Engineer: The target is a GAF domain-containing protein from Paenibacillus.

Target sequence: MVMNGQEESGVEMRNRLQGLMHKTESDVVAVGRLDASTRKLHWVELCGHRNERTSAIRQKATQGLSGMALRAGRPMVTKEALGDAERFNLGEAVMLTESLSVAAAIPLKQGSQYNWIILLGRRSGVAYTPELLRIGQQWGEELAKELVM

Starting minibinder: MSEISDETIDRILDEIVAAARRGELTPDRVFEIVFENIDDPEYWVEIAMYAVALIFREEDGSFRPLPAEELDSPEFRRRFAAALEADRAASR

All structures here, and all verdicts on whether a change helps, harms or spares binding, come from computation rather than measurement.

What happens with glutamate 42 to isoleucine, in the binder's third helix?

Analyst: Predicted affinity falls, and the complex can no longer be modelled reliably. Glu42 makes a backbone hydrogen bond with the target's Lys40. A hydrophobic side chain probably suits that positively charged neighborhood less well than an acid.

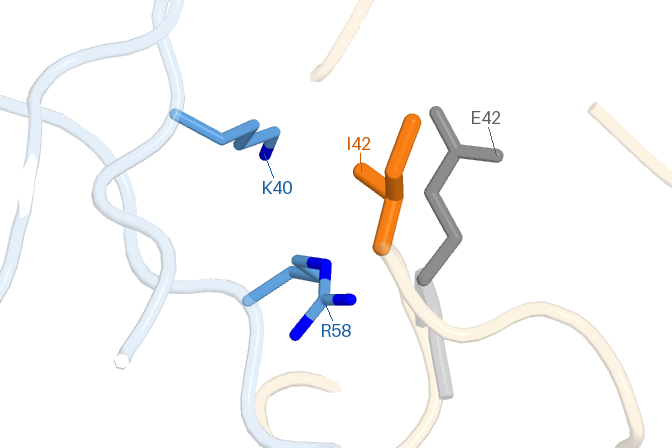
Glutamate 42 to isoleucine near the target's Lys40 and Arg58, with the old side chain gray, the new one orange and target residues blue. Throughout, dashed lines are the polar contacts of just the one model drawn; a bond that most other predictions lack is treated as absent in the text.

Engineer: What about aspartate 28 to serine, isoleucine 38 to valine and alanine 48 to glycine together?

Analyst: Predicted affinity rises, and this variant becomes the parent. Asp28, in the second helix, forms a salt bridge with the target's Arg87 and touches Phe88, but lies near the like-charged Asp84. Neutral Ser28 hydrogen-bonds to the target's Ser99 instead. Loop position 38 loses its backbone hydrogen bond to the target's Arg53, and position 48 has no lasting contact either way. Relief of charge repulsion may help, though no substitution can be credited alone.

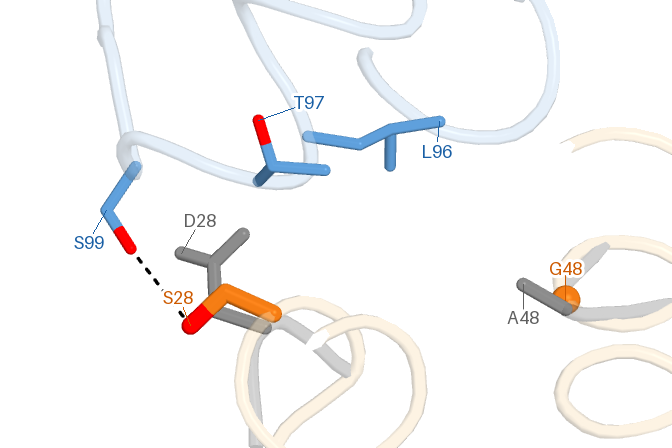
Aspartate 28 to serine and alanine 48 to glycine, with the old binder overlaid on the new pose, near the target's Leu96, Thr97 and Ser99.

Engineer: How does glutamate 32 to aspartate fare?

Analyst: It decreases predicted affinity. Both acids only graze the target's Asn51, so the contacts don't explain the loss. Aspartate is less favorable in helices, which might matter here in the second helix.

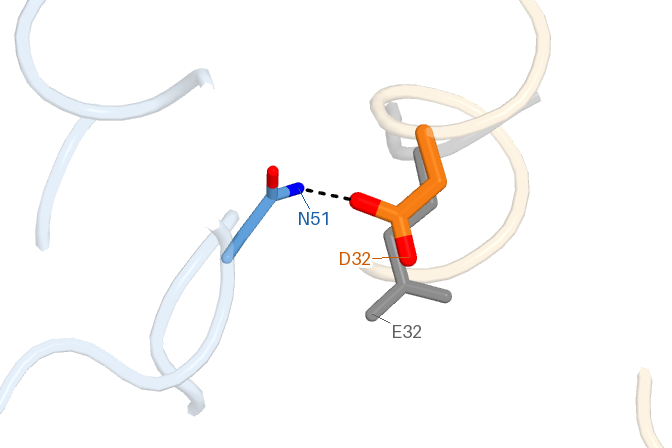
Glutamate 32 to aspartate beside the target's Asn51.

Engineer: And glutamate 42 to tyrosine?

Analyst: Predicted affinity falls, with no dependable placement of the binder. In the current parent, Glu42 forms salt bridges with the target's Lys40 and Arg58, besides its backbone hydrogen bond. Tyrosine is bulkier and uncharged, so it cannot replace that pairing.

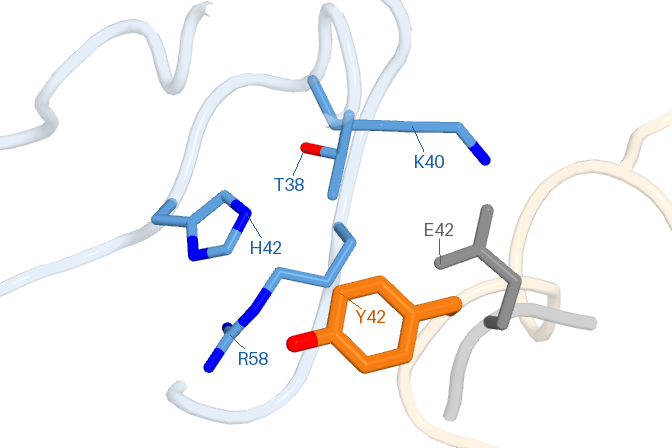
Glutamate 42 to tyrosine among the target's Thr38, Lys40, His42 and Arg58.

Engineer: Suppose we combine phenylalanine 31 to lysine, phenylalanine 35 to methionine and phenylalanine 63 to valine.

Analyst: Predicted affinity falls steeply, and the binding mode becomes uncertain. In the parent's second helix, Phe31 rests against the target's Leu96 and Thr97, while Phe35 meets Arg53, Ile57 and Thr97. The binder's Phe63, on its second strand, covers the target's Asp84, Ala85 and Phe88. Removing these rings probably strips away much of the nonpolar interface, but their shares can't be separated.

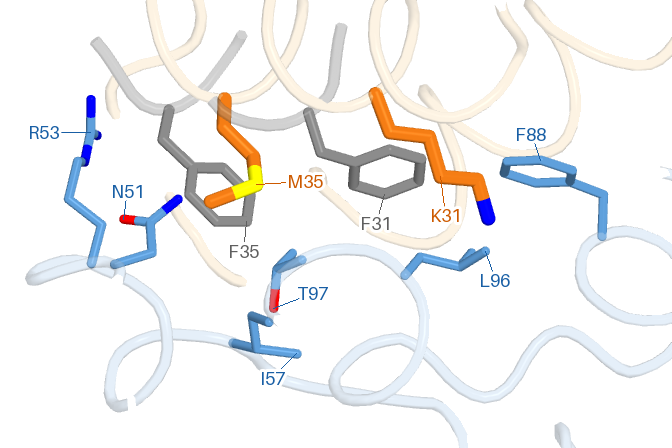
Phenylalanine 35 to methionine and phenylalanine 31 to lysine near the target's Arg53, Ile57, Leu96 and Thr97.

Engineer: What does proline 41 to methionine do?

Analyst: Predicted affinity decreases. Pro41, early in the third helix, touches the target's Ala56, and methionine reaches Arg53 as well. Other contacts form too, but the binder's Glu42 loses its salt bridge to Lys40, and its Trp44 leaves Arg53. Proline's rigidity may help position these neighbors.

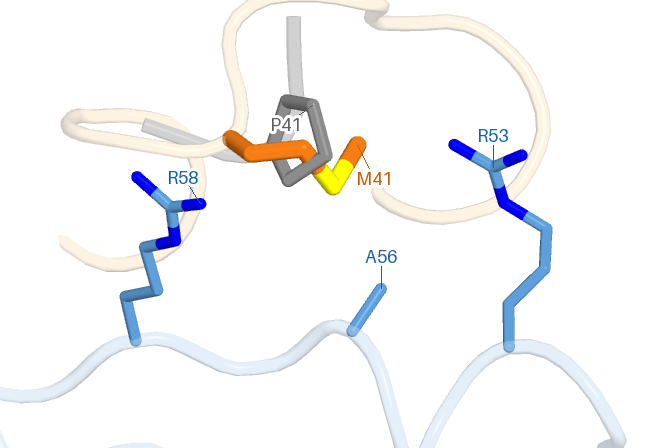
Proline 41 to methionine near the target's Arg53, Ala56 and Arg58.

Engineer: And valine 52 to isoleucine, farther along that helix?

Analyst: Predicted affinity increases, so this is the new parent. Both side chains lie against the target's Phe88, and isoleucine's extra carbon plausibly fills the space more snugly. The binder's Met49 also gains contact with the target's Leu96, its Phe35 reaches Asn51, and its Ser28 hydrogen-bonds to the backbone of Thr97.

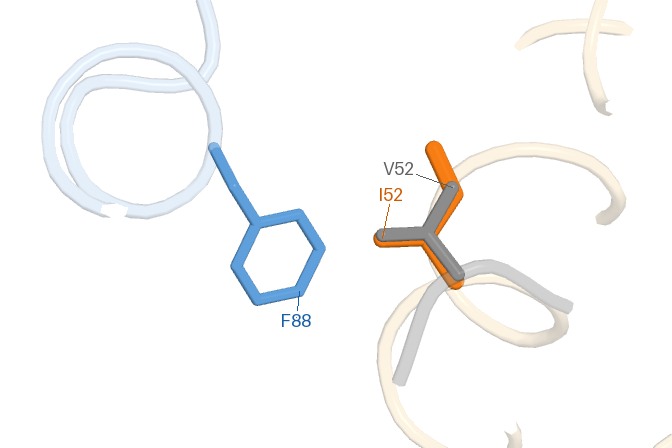
Valine 52 to isoleucine beside the target's Phe88.

Engineer: How about tryptophan 44 to leucine?

Analyst: That brings a fall in predicted affinity. Trp44 spreads from the third helix across the target's Arg53, Ala56 and Ile57, whereas leucine merely brushes Arg53. The binder's Val45 picks up Ile57, but the smaller Leu44 seems unable to replace the coverage of the broad indole ring.

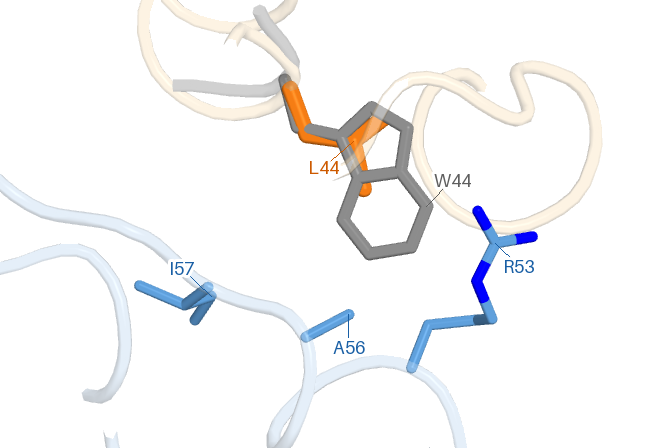
Tryptophan 44 to leucine near the target's Arg53, Ala56 and Ile57.

Engineer: What comes of methionine 49 to arginine?

Analyst: Predicted affinity decreases sharply, and no convincing complex emerges. Met49, in the third helix, nestles against the target's Phe88 and Leu96. Arginine is also long and flexible, but its charged tip is probably costly to bury among those hydrophobic side chains.

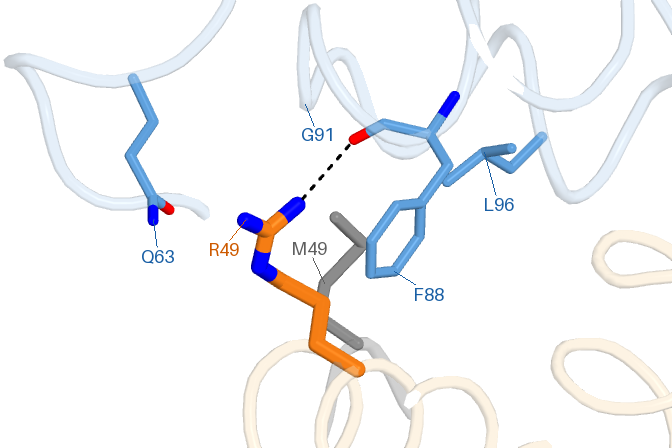
Methionine 49 to arginine among the target's Gln63, Phe88, Gly91 and Leu96.

Engineer: What about phenylalanine 31 to glutamate on its own?

Analyst: The fall in predicted affinity is large, and the binder's placement becomes unreliable. An acid replaces the ring lying against the target's Leu96 and Thr97. This position alone can therefore disrupt the modelled interface, and together with the earlier lysine variant it suggests that charge fits poorly here.

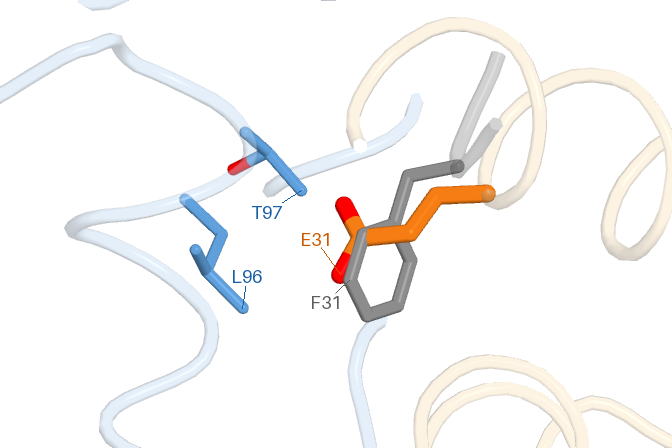
Phenylalanine 31 to glutamate beside the target's Leu96 and Thr97.

Engineer: Take glutamate 32 to tyrosine, glutamate 36 to phenylalanine and alanine 53 to leucine together.

Analyst: Predicted affinity falls a long way, leaving no trustworthy model of the complex. The second-helix glutamates only skim the target, Glu32 at Asn51 and Glu36 at Arg53. The binder's Ala53, in the third helix, touches the target's Phe88. Larger hydrophobic groups might crowd the interface, or the lost negative charge might matter, but the cause isn't isolated.

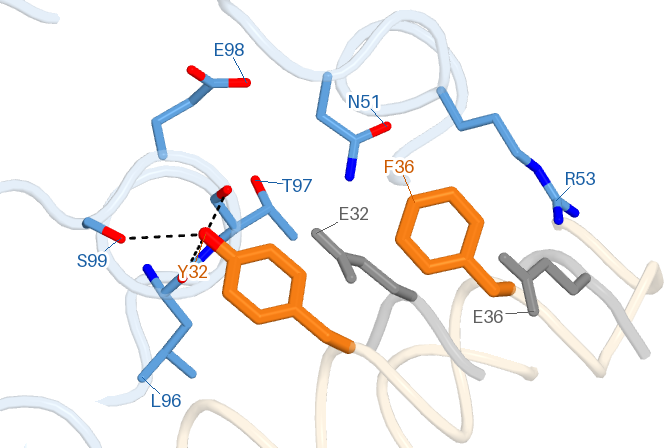
Glutamate 32 to tyrosine and glutamate 36 to phenylalanine near the target's Asn51, Arg53, Thr97 and Glu98.

Engineer: What is the result of glutamate 42 to lysine?

Analyst: Predicted affinity decreases. The backbone hydrogen bond with the target's Lys40 survives, but the salt bridges to Lys40 and Arg58 disappear, as does the close fit against Arg58. Isoleucine, tyrosine and lysine all lack negative charge, which is the likeliest common reason for their losses.

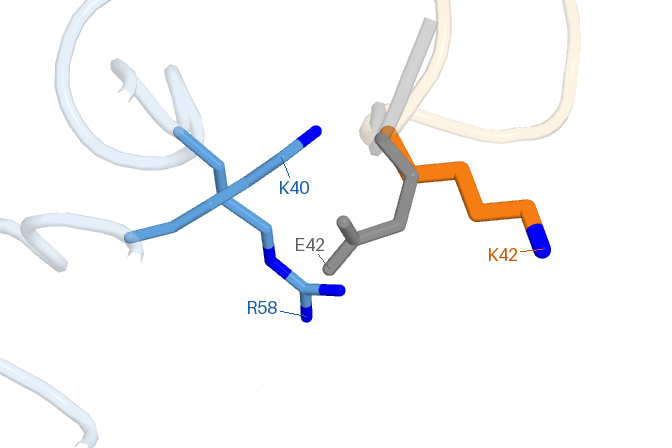
Glutamate 42 to lysine beside the target's Lys40 and Arg58.

Engineer: And phenylalanine 63 to isoleucine?

Analyst: Predicted affinity falls heavily. Isoleucine still touches the target's Asp84 and Ala85 but no longer reaches Phe88, and the binder's Pro27 loses contact with Asp84. Being hydrophobic is apparently not enough here, and the ring's reach toward Phe88 seems to matter.

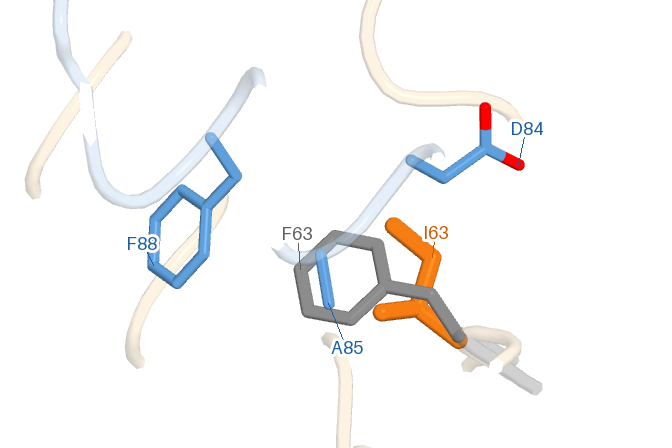
Phenylalanine 63 to isoleucine near the target's Asp84, Ala85 and Phe88.

Engineer: How does the binder's alanine 53 to glutamate turn out?

Analyst: Predicted affinity rises, and the substitution is carried forward. Alanine sits against the target's Phe88, while glutamate hardly meets it. The binder's Phe31 gains contact with the target's Ala93, and its Phe35 loses Asn51. With no new salt bridge to the target, the contacts offer no clear explanation.

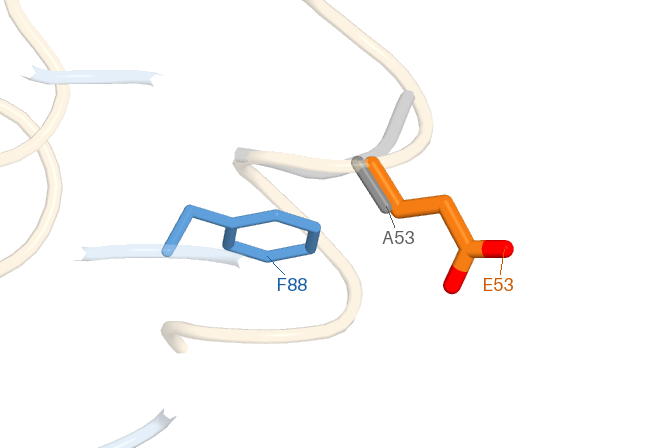
Alanine 53 to glutamate beside the target's Phe88.

Engineer: What about isoleucine 52 to tyrosine?

Analyst: There is a large decrease in predicted affinity, and the docking arrangement is left in doubt. Isoleucine improved on valine against the target's Phe88, but tyrosine's rigid ring and polar hydroxyl probably exceed what that space accepts.

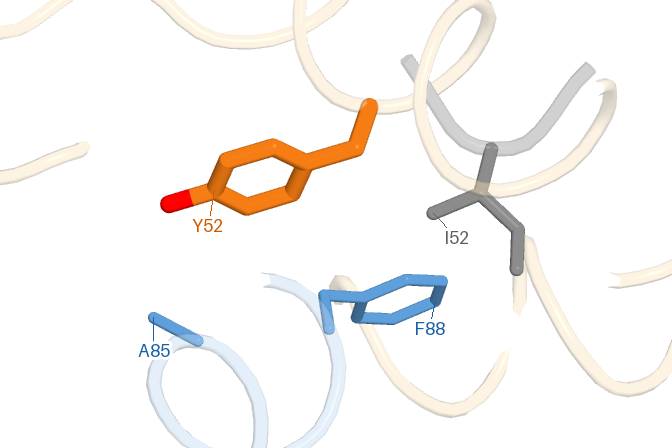
Isoleucine 52 to tyrosine near the target's Ala85 and Phe88.

Engineer: Consider asparagine 37 to histidine, glutamate 42 to aspartate and phenylalanine 56 to tyrosine as a set.

Analyst: Predicted affinity increases, making this variant the parent. Binder positions 37, in the second helix, and 56, in the first strand, have no persistent target contact before or after. Asp42 gives up the salt bridge to the target's Lys40 but keeps the backbone hydrogen bond and the salt bridge to Arg58. The binder's Pro41 now touches Arg58, and its Ser28 hydrogen-bonds to Ser99. A shorter acid appears acceptable, though the gain can't be assigned to it.

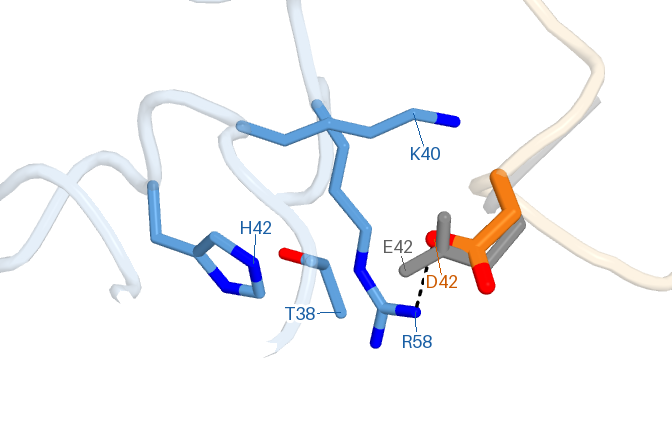
Glutamate 42 to aspartate among the target's Thr38, Lys40, His42 and Arg58.

Engineer: What does phenylalanine 80 to leucine do?

Analyst: Predicted affinity is essentially unchanged, and the parent is retained. Neither side chain engages the target from this spot in the fifth helix, which probably explains the tolerance.

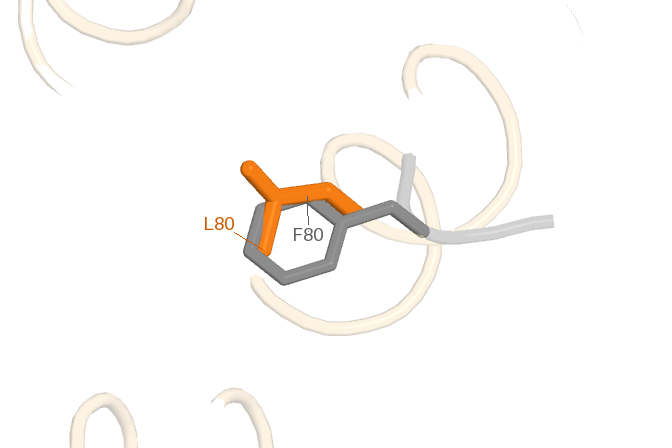
Phenylalanine 80 to leucine, with no target residue close enough to be drawn.

Engineer: And phenylalanine 31 to methionine, aspartate 42 to alanine and isoleucine 52 to alanine together?

Analyst: Predicted affinity decreases greatly, so the parent stays. Met31 keeps the target's Leu96 but loses Ala93. Ala42 retains only the backbone hydrogen bond with Lys40, and Ala52 still touches Phe88 with a much smaller side chain. The binder's Ser28 also loses its hydrogen bonds to Thr97 and Ser99. Any of the substitutions could contribute.

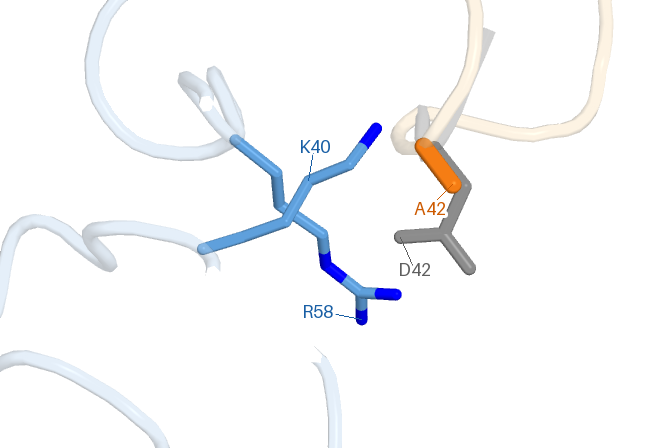
Aspartate 42 to alanine beside the target's Lys40 and Arg58.

Engineer: Which design is best overall?

Analyst: The one carrying Ser28, His37, Val38, Asp42, Gly48, Ile52, Glu53 and Tyr56. Its predicted affinity is far above the starting design's, and its interface is modelled with confidence.

Final sequence: MSEISDETIDRILDEIVAAARRGELTPSRVFEIVFEHVDDPDYWVEIGMYAIELIYREEDGSFRPLPAEELDSPEFRRRFAAALEADRAASR

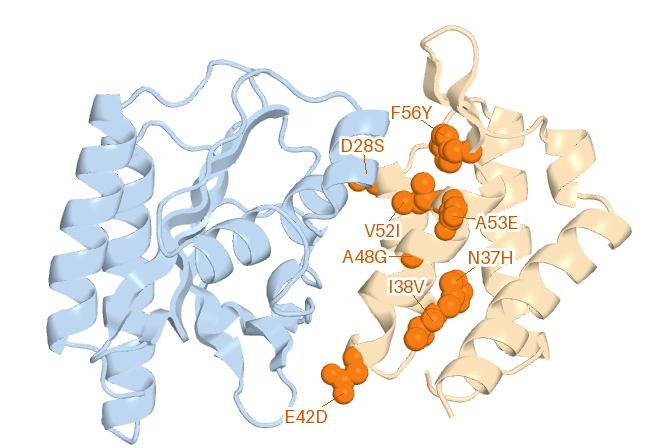
The whole final complex, with the target pale blue, the binder pale orange and side chains that differ from the start as orange spheres.

Engineer: What does this target want from a binder?

Analyst: The predictions favor well-fitted hydrophobic cover for the target's Phe88, Ala93 and Leu96. On the binder, that means phenylalanine at 31 and 63, methionine at 49, and a medium aliphatic side chain at 52, with isoleucine preferred to valine. Around the target's Arg53 and Ile57, they favor the broad ring of Trp44, with Pro41 nearby. The binder's Phe35 covers that patch too, though it is never varied alone.

For polar contacts, they favor an acid at binder position 42, facing the target's Lys40 and Arg58. Ser28 hydrogen-bonds to the target's Ser99 and the backbone of Leu96 and Thr97, but its individual value is uncertain. Glutamate is preferred to aspartate at binder position 32 and to alanine at 53, for reasons the contacts leave open.

The changes to avoid, by these predictions, are charge at binder positions 31 or 49, smaller aliphatic replacements for the rings at 44 or 63, a residue as bulky as tyrosine at 52, and loss of the negative charge at 42.